# Side-chain replacements in a minibinder for RimM

The target is ribosome maturation factor RimM from Actinomycetota: MSSSSTDTAMSGSSAEPPTGARAFLEVGRIEKPHGVRGDVIVRLTTNRVERLAPGAVLHTPTGTLEVVASKSHHDRYLVTFAGVKGREGADELRGYSLWAPPLDDPDELWVHDLIGAEVVDAGGVHRGKVVEVLANPASDLLELDTGALVPVRFVTGVVARERVDVDVPDGLFELA

The starting binder is an 80-residue helical protein: MTKKEIASEFLKIVAKKYGKELEEEAKKDISVKEFYDYLIKNSKDEDLKKALKEAKKDPELREIKYDLLYIMILIYKRKQ

Co-folded model of the target and the binder:
Amino acid sequence: MSSSSTDTAMSGSSAEPPTGARAFLEVGRIEKPHGVRGDVIVRLTTNRVERLAPGAVLHTPTGTLEVVASKSHHDRYLVTFAGVKGREGADELRGYSLWAPPLDDPDELWVHDLIGAEVVDAGGVHRGKVVEVLANPASDLLELDTGALVPVRFVTGVVARERVDVDVPDGLFELA
Amino acid sequence: MTKKEIASEFLKIVAKKYGKELEEEAKKDISVKEFYDYLIKNSKDEDLKKALKEAKKDPELREIKYDLLYIMILIYKRKQ
Repeated sequence: MSSSSTDTAMSGSSAEPPTGARAFLEVGRIEKPHGVRGDVIVRLTTNRVERLAPGAVLHTPTGTLEVVASKSHHDRYLVTFAGVKGREGADELRGYSLWAPPLDDPDELWVHDLIGAEVVDAGGVHRGKVVEVLANPASDLLELDTGALVPVRFVTGVVARERVDVDVPDGLFELA
Repeated sequence: MTKKEIASEFLKIVAKKYGKELEEEAKKDISVKEFYDYLIKNSKDEDLKKALKEAKKDPELREIKYDLLYIMILIYKRKQ
């Protein structure tokens, strides 16, 4: 009898992990169905694409989902979850936050630590605030309120929600 | 020369010389990797082709050049 000893339903909130603070972090969000076979579009909120590798288990408000396949799809990801069939099955997942325990990787960057932070370059120049993190196969991109795009590979330091230090090639901020 | 310096030179080459090619590819829905390979095969500028081929030999530098090329494509798409 595993009648859902899901205290998670009683203790959790729509925006928080099913367990205690910092035990799980938001790694993405299901935005919408794609196609008719049960695939969904996912926005990843971490720079680690292995969060969507086959076999990955992601937590939602209603339970867990196992990734069967994933691939980049513009600035998002197209994901197949085990047991999710048809557009109706995919539509039931619309809007769900995806959560996972922290990876043991000190270089992993969390979108919630980046959004709103001021970007400062190696010369000490303030370049703008992070408003979005865009998925990209090679390296996710910080989008600044100026329209500038900064690959996360150039991040050298983060003070959560306050500052992101970057060391970028010359001319990057002048592309716009 | 450091990888940052190499990336800076690459950025200048692509931004200054190949805006037209980037604009044409920005209209297409192809991956940056496909566009990178397209430029290696089809660009008429031998300096660009050499820079792209040299980056292919160093995975980290290749990924940096992919990022820079993708950013330029996104900027061009947003201007249309």

The site spans target strands carrying Leu141, Glu143, Leu149 and Pro151, a helical stretch with Arg153 and Phe154, a loop around Asn136, and the tail from Asp167 onward. Binder helix 1 lies against that tail, and helix 4 crosses the site. Below, residues numbered up to 80 are the binder's, and higher numbers are the target's.

Every structure and outcome here is computed, and none is measured. Each candidate is built from and compared with the reference, the best design so far.

## Leu68Ala/Lys79Leu

What does Leu68Ala/Lys79Leu do in helix 4? It is predicted to be strongly deleterious. In the reference, Leu68 rests against target Pro169, while Lys79 only grazes Leu175. The candidate cannot be placed reliably, so its contacts are unknown. Alanine may leave a hydrophobic gap, though both replacements remain suspect.

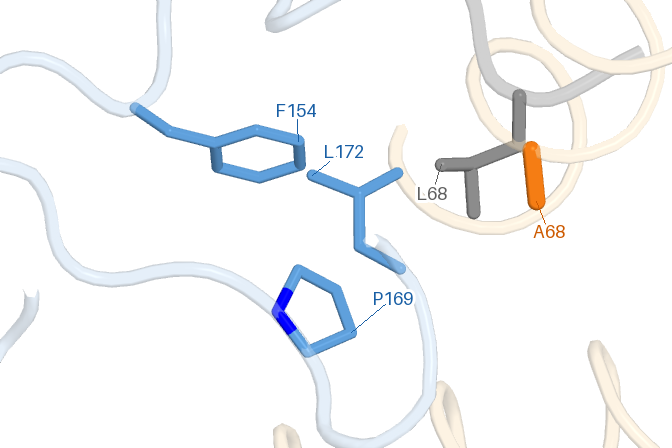
Leu68Ala near target Phe154, Pro169 and Leu172, with the old side chain gray, the new one orange and target residues blue. Throughout, dashed lines are the polar contacts of just the one model drawn; the text goes by what most predictions agree on, which may be fewer bonds.

## Lys4Trp/Tyr70Ile

How does Lys4Trp/Tyr70Ile fare? This candidate is inferior by the score. Trp4 adds contacts with target Phe154 and Val168, but has a hydrogen bond to Asp167 where lysine had a salt bridge. Ile70 keeps tyrosine's contact with Asn136 and loses Leu141, and binder Asp67 loses its hydrogen bond to Asn136. The larger footprint of tryptophan apparently does not repay these losses.

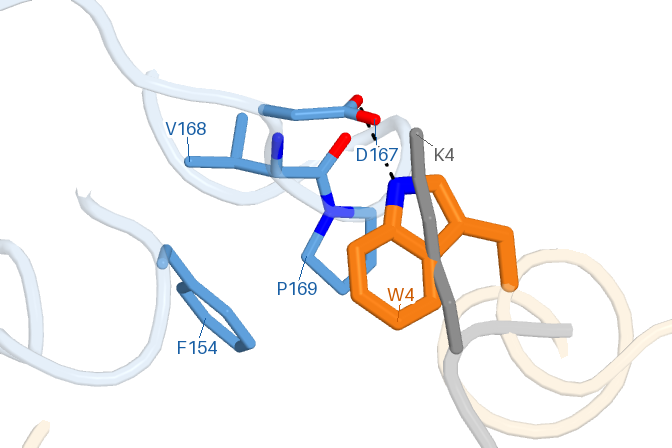
Lys4Trp beside target Phe154, Asp167, Val168 and Pro169.

## Lys4His/Asp29Asn/Asp67Ile/Met72Ile

What follows from Lys4His/Asp29Asn/Asp67Ile/Met72Ile? The combination is predicted to be severely damaging, and no dependable pose emerges. In the reference, Lys4 pairs with target Asp167, while Asp67 pairs with Arg153 and hydrogen-bonds to Asn136 and the Ser139 backbone. Met72 touches Leu175, and Asp29 sits in a loop without lasting target contact. Removing the charges behind two salt bridges is a plausible cause.

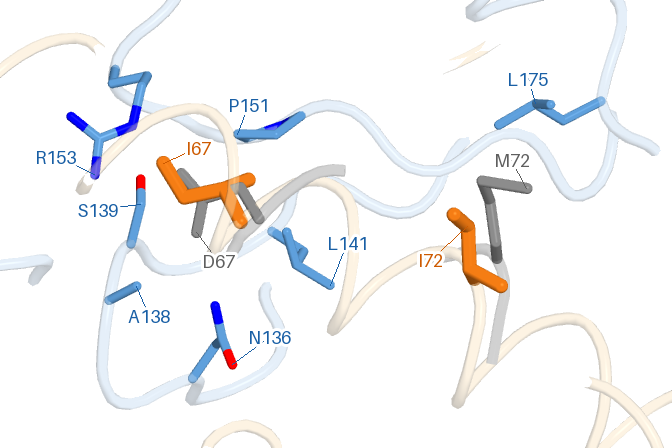
Asp67Ile/Met72Ile laid onto the earlier design's pose, with target Asn136, Ser139, Pro151, Arg153 and Leu175.

## Lys4Glu/Ile64Leu

Does Lys4Glu/Ile64Leu suit this surface? It is predicted to be highly deleterious, again leaving the binder's placement uncertain. Glutamate would bring a negative charge toward target Asp167, turning attraction into likely repulsion. Ile64 lies against Arg153 and Phe154, so leucine's different branching could also contribute.

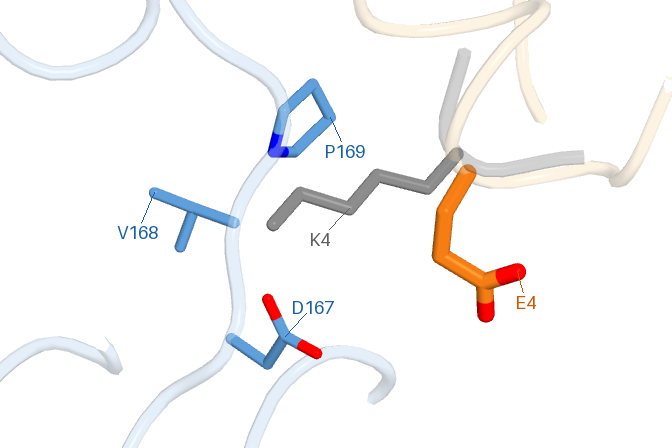
Lys4Glu with target Asp167, Val168 and Pro169.

## Asp29Thr/Ile75Trp

What comes of Asp29Thr/Ile75Trp? The pair is predicted to be damaging. Position 29 makes no persistent target contact with either side chain. Ile75 touches target Leu175 and Ala176, whereas Trp75 retains only Ala176, suggesting that the broad ring fits poorly beside the leucine.

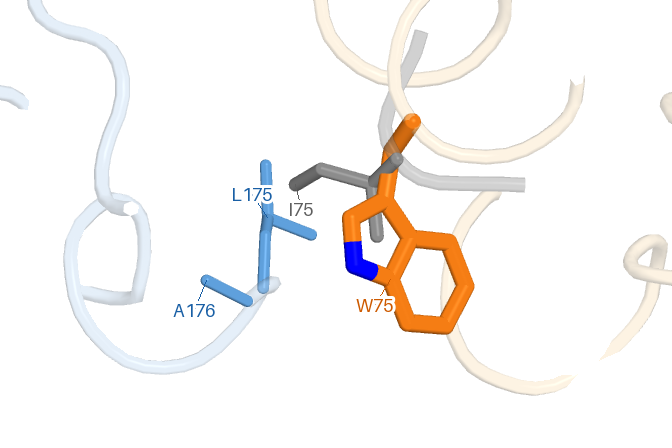
Ile75Trp next to target Leu175 and Ala176.

## Ile71Val/Ile75Leu

How does helix 4 respond to Ile71Val/Ile75Leu? The candidate is superior by the score and becomes the reference. Val71 is one carbon smaller than isoleucine yet still meets target Leu141, Leu149 and Pro151. Leu75 keeps Leu175 and exchanges Ala176 for Leu149, while binder Leu68 gains Phe154. The helix may sit more snugly on this hydrophobic patch, although the two contributions cannot be separated.

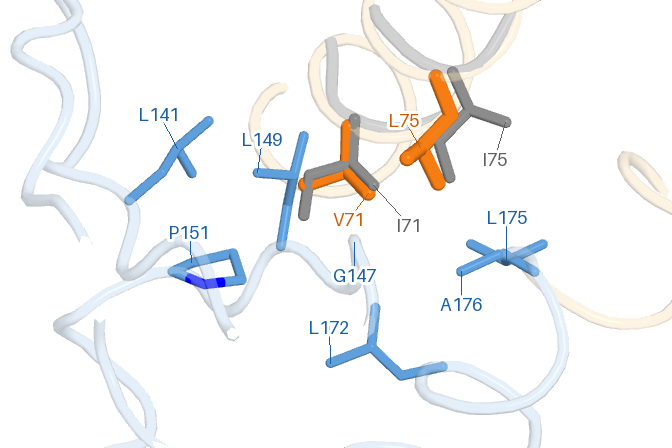
Ile71Val/Ile75Leu among target Leu141, Leu149, Pro151, Leu172, Leu175 and Ala176.

## Gly19Pro/Ile40Val/Asp47Asn/Lys79Arg

What is the effect of Gly19Pro/Ile40Val/Asp47Asn/Lys79Arg? The set is predicted to be beneficial, and all four replacements carry forward. Positions 19, 40 and 47, in helices 1, 2 and 3, make no regular target contact before or after. Lys79 merely brushes target Leu175, but the longer Arg79 hydrogen-bonds to its backbone. Binder Lys4 loses its packing against Asp167 while keeping the salt bridge. The new bond may explain the gain, but effects on the binder's fold could also matter.

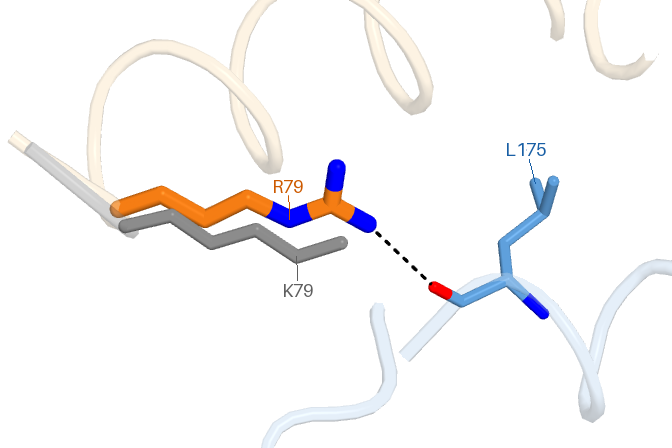
Lys79Arg beside target Leu175.

## Ile6Tyr/Ser8Thr

How does Ile6Tyr/Ser8Thr in helix 1 compare? It is inferior by the score. Neither residue at position 6 engages the target. Thr8 preserves serine's hydrogen bond to the target Asp170 backbone but loses Pro169. Elsewhere, binder Asp67 gains contact with Ser139 and Tyr70 loses Leu141. These small shifts do not show which replacement is responsible.

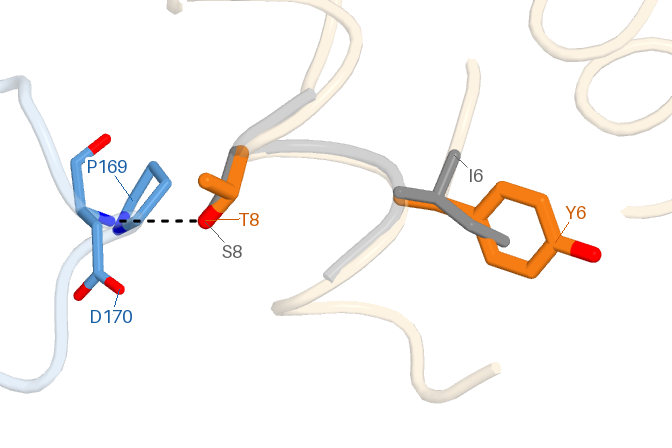
Ile6Tyr/Ser8Thr with target Pro169 and Asp170.

## Asp67Met/Val71Leu

What happens with Asp67Met/Val71Leu? This pair is predicted to be strongly deleterious. Met67 touches target Ser139, Pro151, Arg153 and Phe154, but cannot form aspartate's salt bridge to Arg153. Leu71 adds Leu172 to valine's partners. Binder Glu60 now pairs with Arg153, and Lys12 reaches Asp170. More contacts thus accompany a poorer prediction, perhaps because the original charge pair is better placed or because leucine crowds the patch.

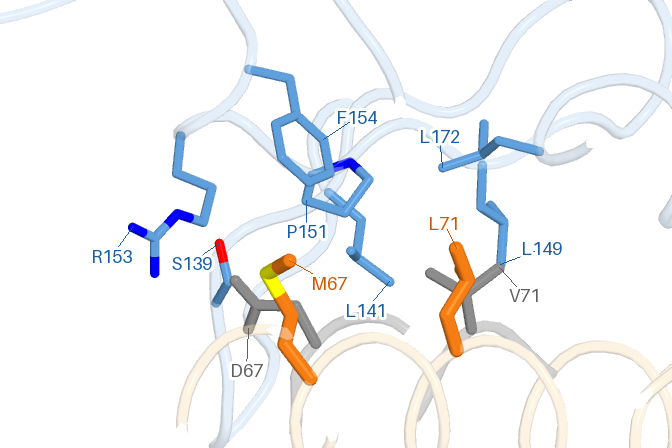
Asp67Met/Val71Leu with target Ser139, Leu149, Pro151, Arg153, Phe154 and Leu172.

## Ala7Phe/Tyr70Phe

Where does Ala7Phe/Tyr70Phe leave the design? The candidate is far inferior by the score. Phe7 touches target Pro169 as alanine does, and Phe70 keeps Asn136 and Leu141, so the contacts do not explain the drop. Added bulk at position 7 and the missing hydroxyl at 70 are both possible causes.

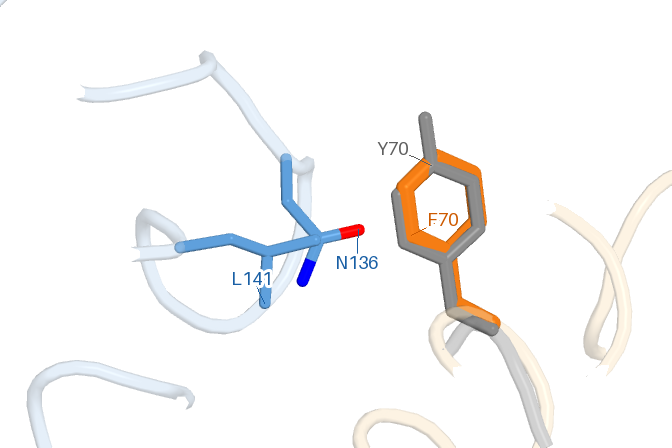
Tyr70Phe with target Asn136 and Leu141, the old binder laid onto the new pose.

## Tyr70Ser/Arg78Leu

What does Tyr70Ser/Arg78Leu bring? It is predicted to be damaging. Tyrosine lies against target Asn136 and Leu141, while the short serine hardly reaches Asn136. Leu78 gives up arginine's salt bridge to Glu143 and finds no stable partner. Binder Lys4 regains packing against Asp167, apparently too little to compensate.

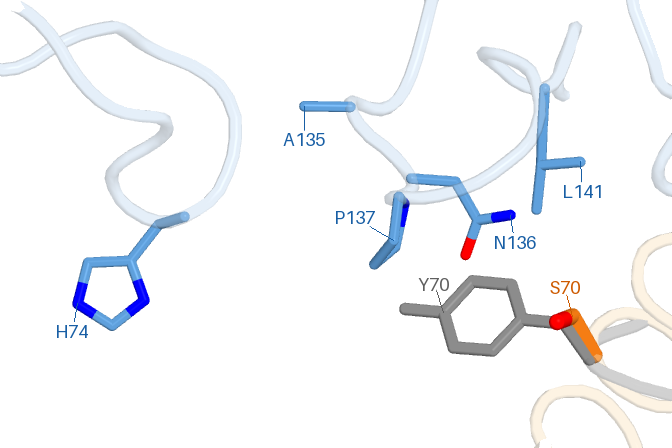
Tyr70Ser near target Asn136, Pro137 and Leu141.

## Lys4Phe/Ile64Phe/Tyr70Thr/Arg78Leu

How does Lys4Phe/Ile64Phe/Tyr70Thr/Arg78Leu perform? The combination is predicted to be very damaging. Phe4 lies against target Phe154, Asp167 and Val168, Leu78 reaches Leu149, and binder Arg79 gains Ala176, but the salt bridges to Asp167 and Glu143 are gone. Phe64 keeps isoleucine's partners, while Thr70 only skims Asn136, Ala138 and Leu141. Nonpolar packing seems a poor substitute for the charge pairs and the tyrosine ring.

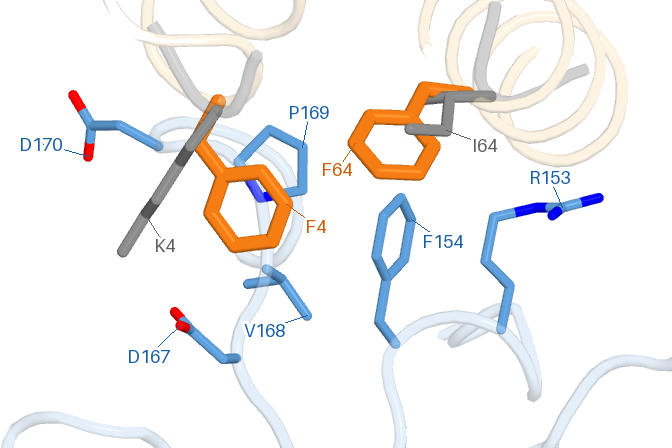
Lys4Phe/Ile64Phe with target Arg153, Phe154, Asp167 and Val168.

## Val71Leu/Leu74Trp

What results from Val71Leu/Leu74Trp? It is predicted to be deleterious. Trp74 keeps target Leu149, adds Leu134 and Leu141, and hydrogen-bonds to Asn136. However, Leu71 shifts from Leu141 and Pro151 toward Leu172 and Leu175, binder Tyr70 loses Leu141, and Met72 loses Leu175. The extra bulk may disturb how helix 4 sits.

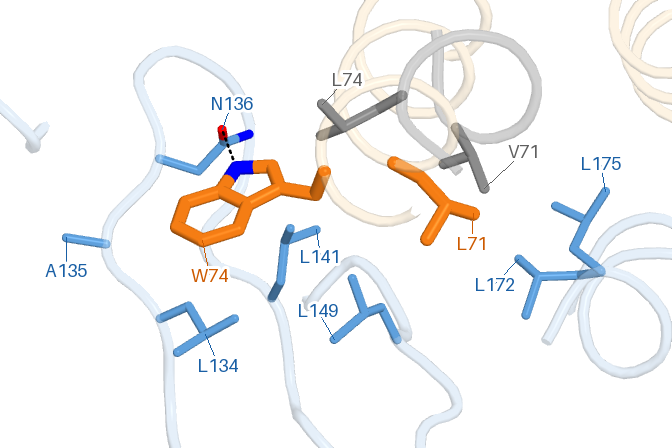
Val71Leu/Leu74Trp among target Leu134, Asn136, Leu141, Leu149, Leu172 and Leu175.

## Ser8Thr/Lys65Phe

What about Ser8Thr/Lys65Phe? The pair is predicted to be advantageous and gives the new reference. Thr8 again holds the target Asp170 backbone and loses Pro169. Position 65, in helix 4, has no sustained target contact as lysine or phenylalanine, so the interface offers no clear explanation. Ser8Thr fares worse alongside Ile6Tyr, which suggests that the accompanying replacement matters even without touching the target.

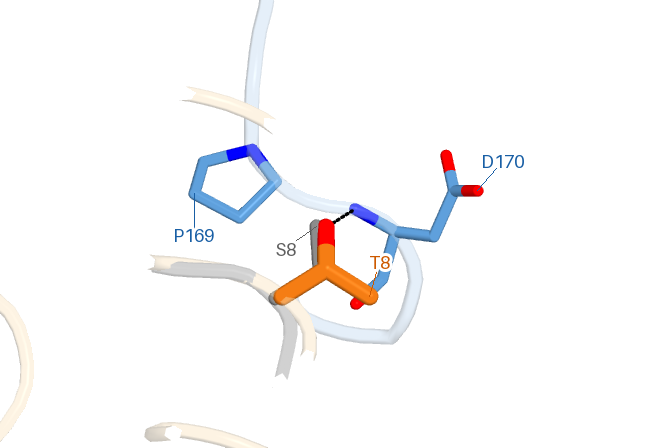
Ser8Thr beside target Pro169 and Asp170.

## Thr8Gln/Glu60Asp/Val71Phe/Leu74Ser

How does Thr8Gln/Glu60Asp/Val71Phe/Leu74Ser turn out? It is markedly inferior by the score. Gln8 keeps the backbone bond and recovers target Pro169, Asp60 newly grazes Arg153, and Phe71 adds Leu172. Ser74 only brushes Leu141 and Leu149, replacing leucine's packing on the latter. Despite some gains elsewhere, binder Ala7 loses Pro169, Leu11 loses Gly171 and Asp67 loses Pro151. A large ring at 71 and a small polar group at 74 may together unsettle both helices.

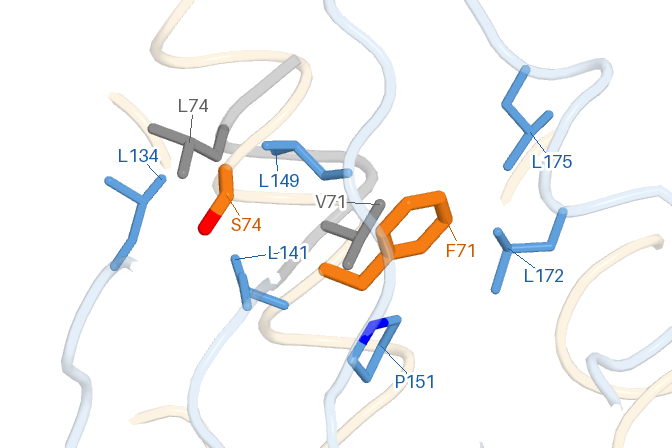
Val71Phe/Leu74Ser with target Leu141, Leu149, Pro151 and Leu172.

## Phe35Met/Leu74Ile

Does Phe35Met/Leu74Ile change the picture? It is predicted to be neutral, and the reference stays. Position 35, in helix 2, makes no lasting target contact either way. Ile74 meets target Leu149 just as leucine does, consistent with room for either aliphatic shape.

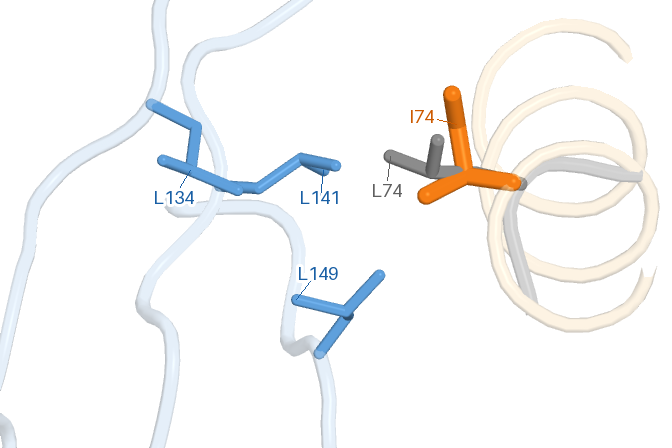
Leu74Ile near target Leu134, Leu141 and Leu149.

## Leu11Asn/Arg78Phe

What does Leu11Asn/Arg78Phe do? The candidate is predicted to be deleterious. Leu11 nestles against target Gly171, Leu172 and Leu175, which the polar Asn11 touches only faintly. Phe78 trades the Glu143 salt bridge for contact with Leu134 and Leu149. Binder Leu68 loses Phe154, and Tyr70 exchanges Leu141 for Pro137. Losing a hydrophobic anchor and a charge pair probably outweighs the new packing.

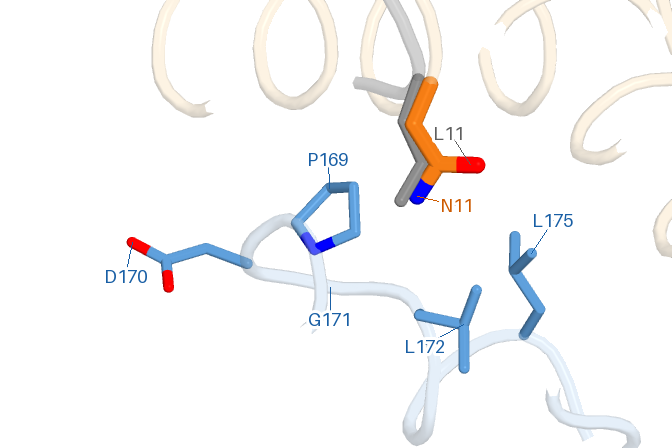
Leu11Asn beside target Asp170, Gly171, Leu172 and Leu175.

## The resulting design

The best design overall carries Ser8Thr/Gly19Pro/Ile40Val/Asp47Asn/Lys65Phe/Ile71Val/Ile75Leu/Lys79Arg. It is far superior to the start by the score, and its interface is predicted with confidence.

Its sequence is: MTKKEIATEFLKIVAKKYPKELEEEAKKDISVKEFYDYLVKNSKDENLKKALKEAKKDPELREIFYDLLYVMILLYKRRQ

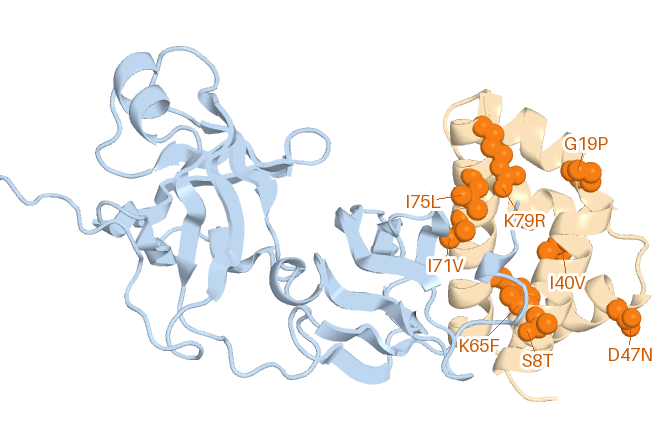
The whole final complex, with the target pale blue, the binder pale orange and side chains that differ from the start as orange spheres.

## What this target asks of a binder

The predictions favor a hydrophobic center of moderately sized side chains. Binder Val71, Leu74 and Leu75 gather around target Leu149, with isoleucine tolerated at 74. Leu11, Met72 and Leu75 meet Leu175, Ala7 and Leu68 meet Pro169, and Ile64 and Leu68 meet Phe154. Tyr70 covers Asn136 and Leu141, and every candidate replacing it fares worse.

Around that center, the predictions favor complementary charges: binder Lys4 for target Asp167, Asp67 for Arg153, and Arg78 for Glu143. Serine or threonine at 8 and arginine at 79 supply hydrogen bonds to the backbone of the target's tail.

They disfavor candidates that remove those charges, put aromatic rings at 7, 64, 71, 74 or 75, enlarge Val71 to leucine, or place small or polar residues at 11, 68 or 74. Because the replacements come in groups, these preferences are inferences. Added contacts alone are a poor guide here, and the predictions reward good fit with the charge pairs kept intact.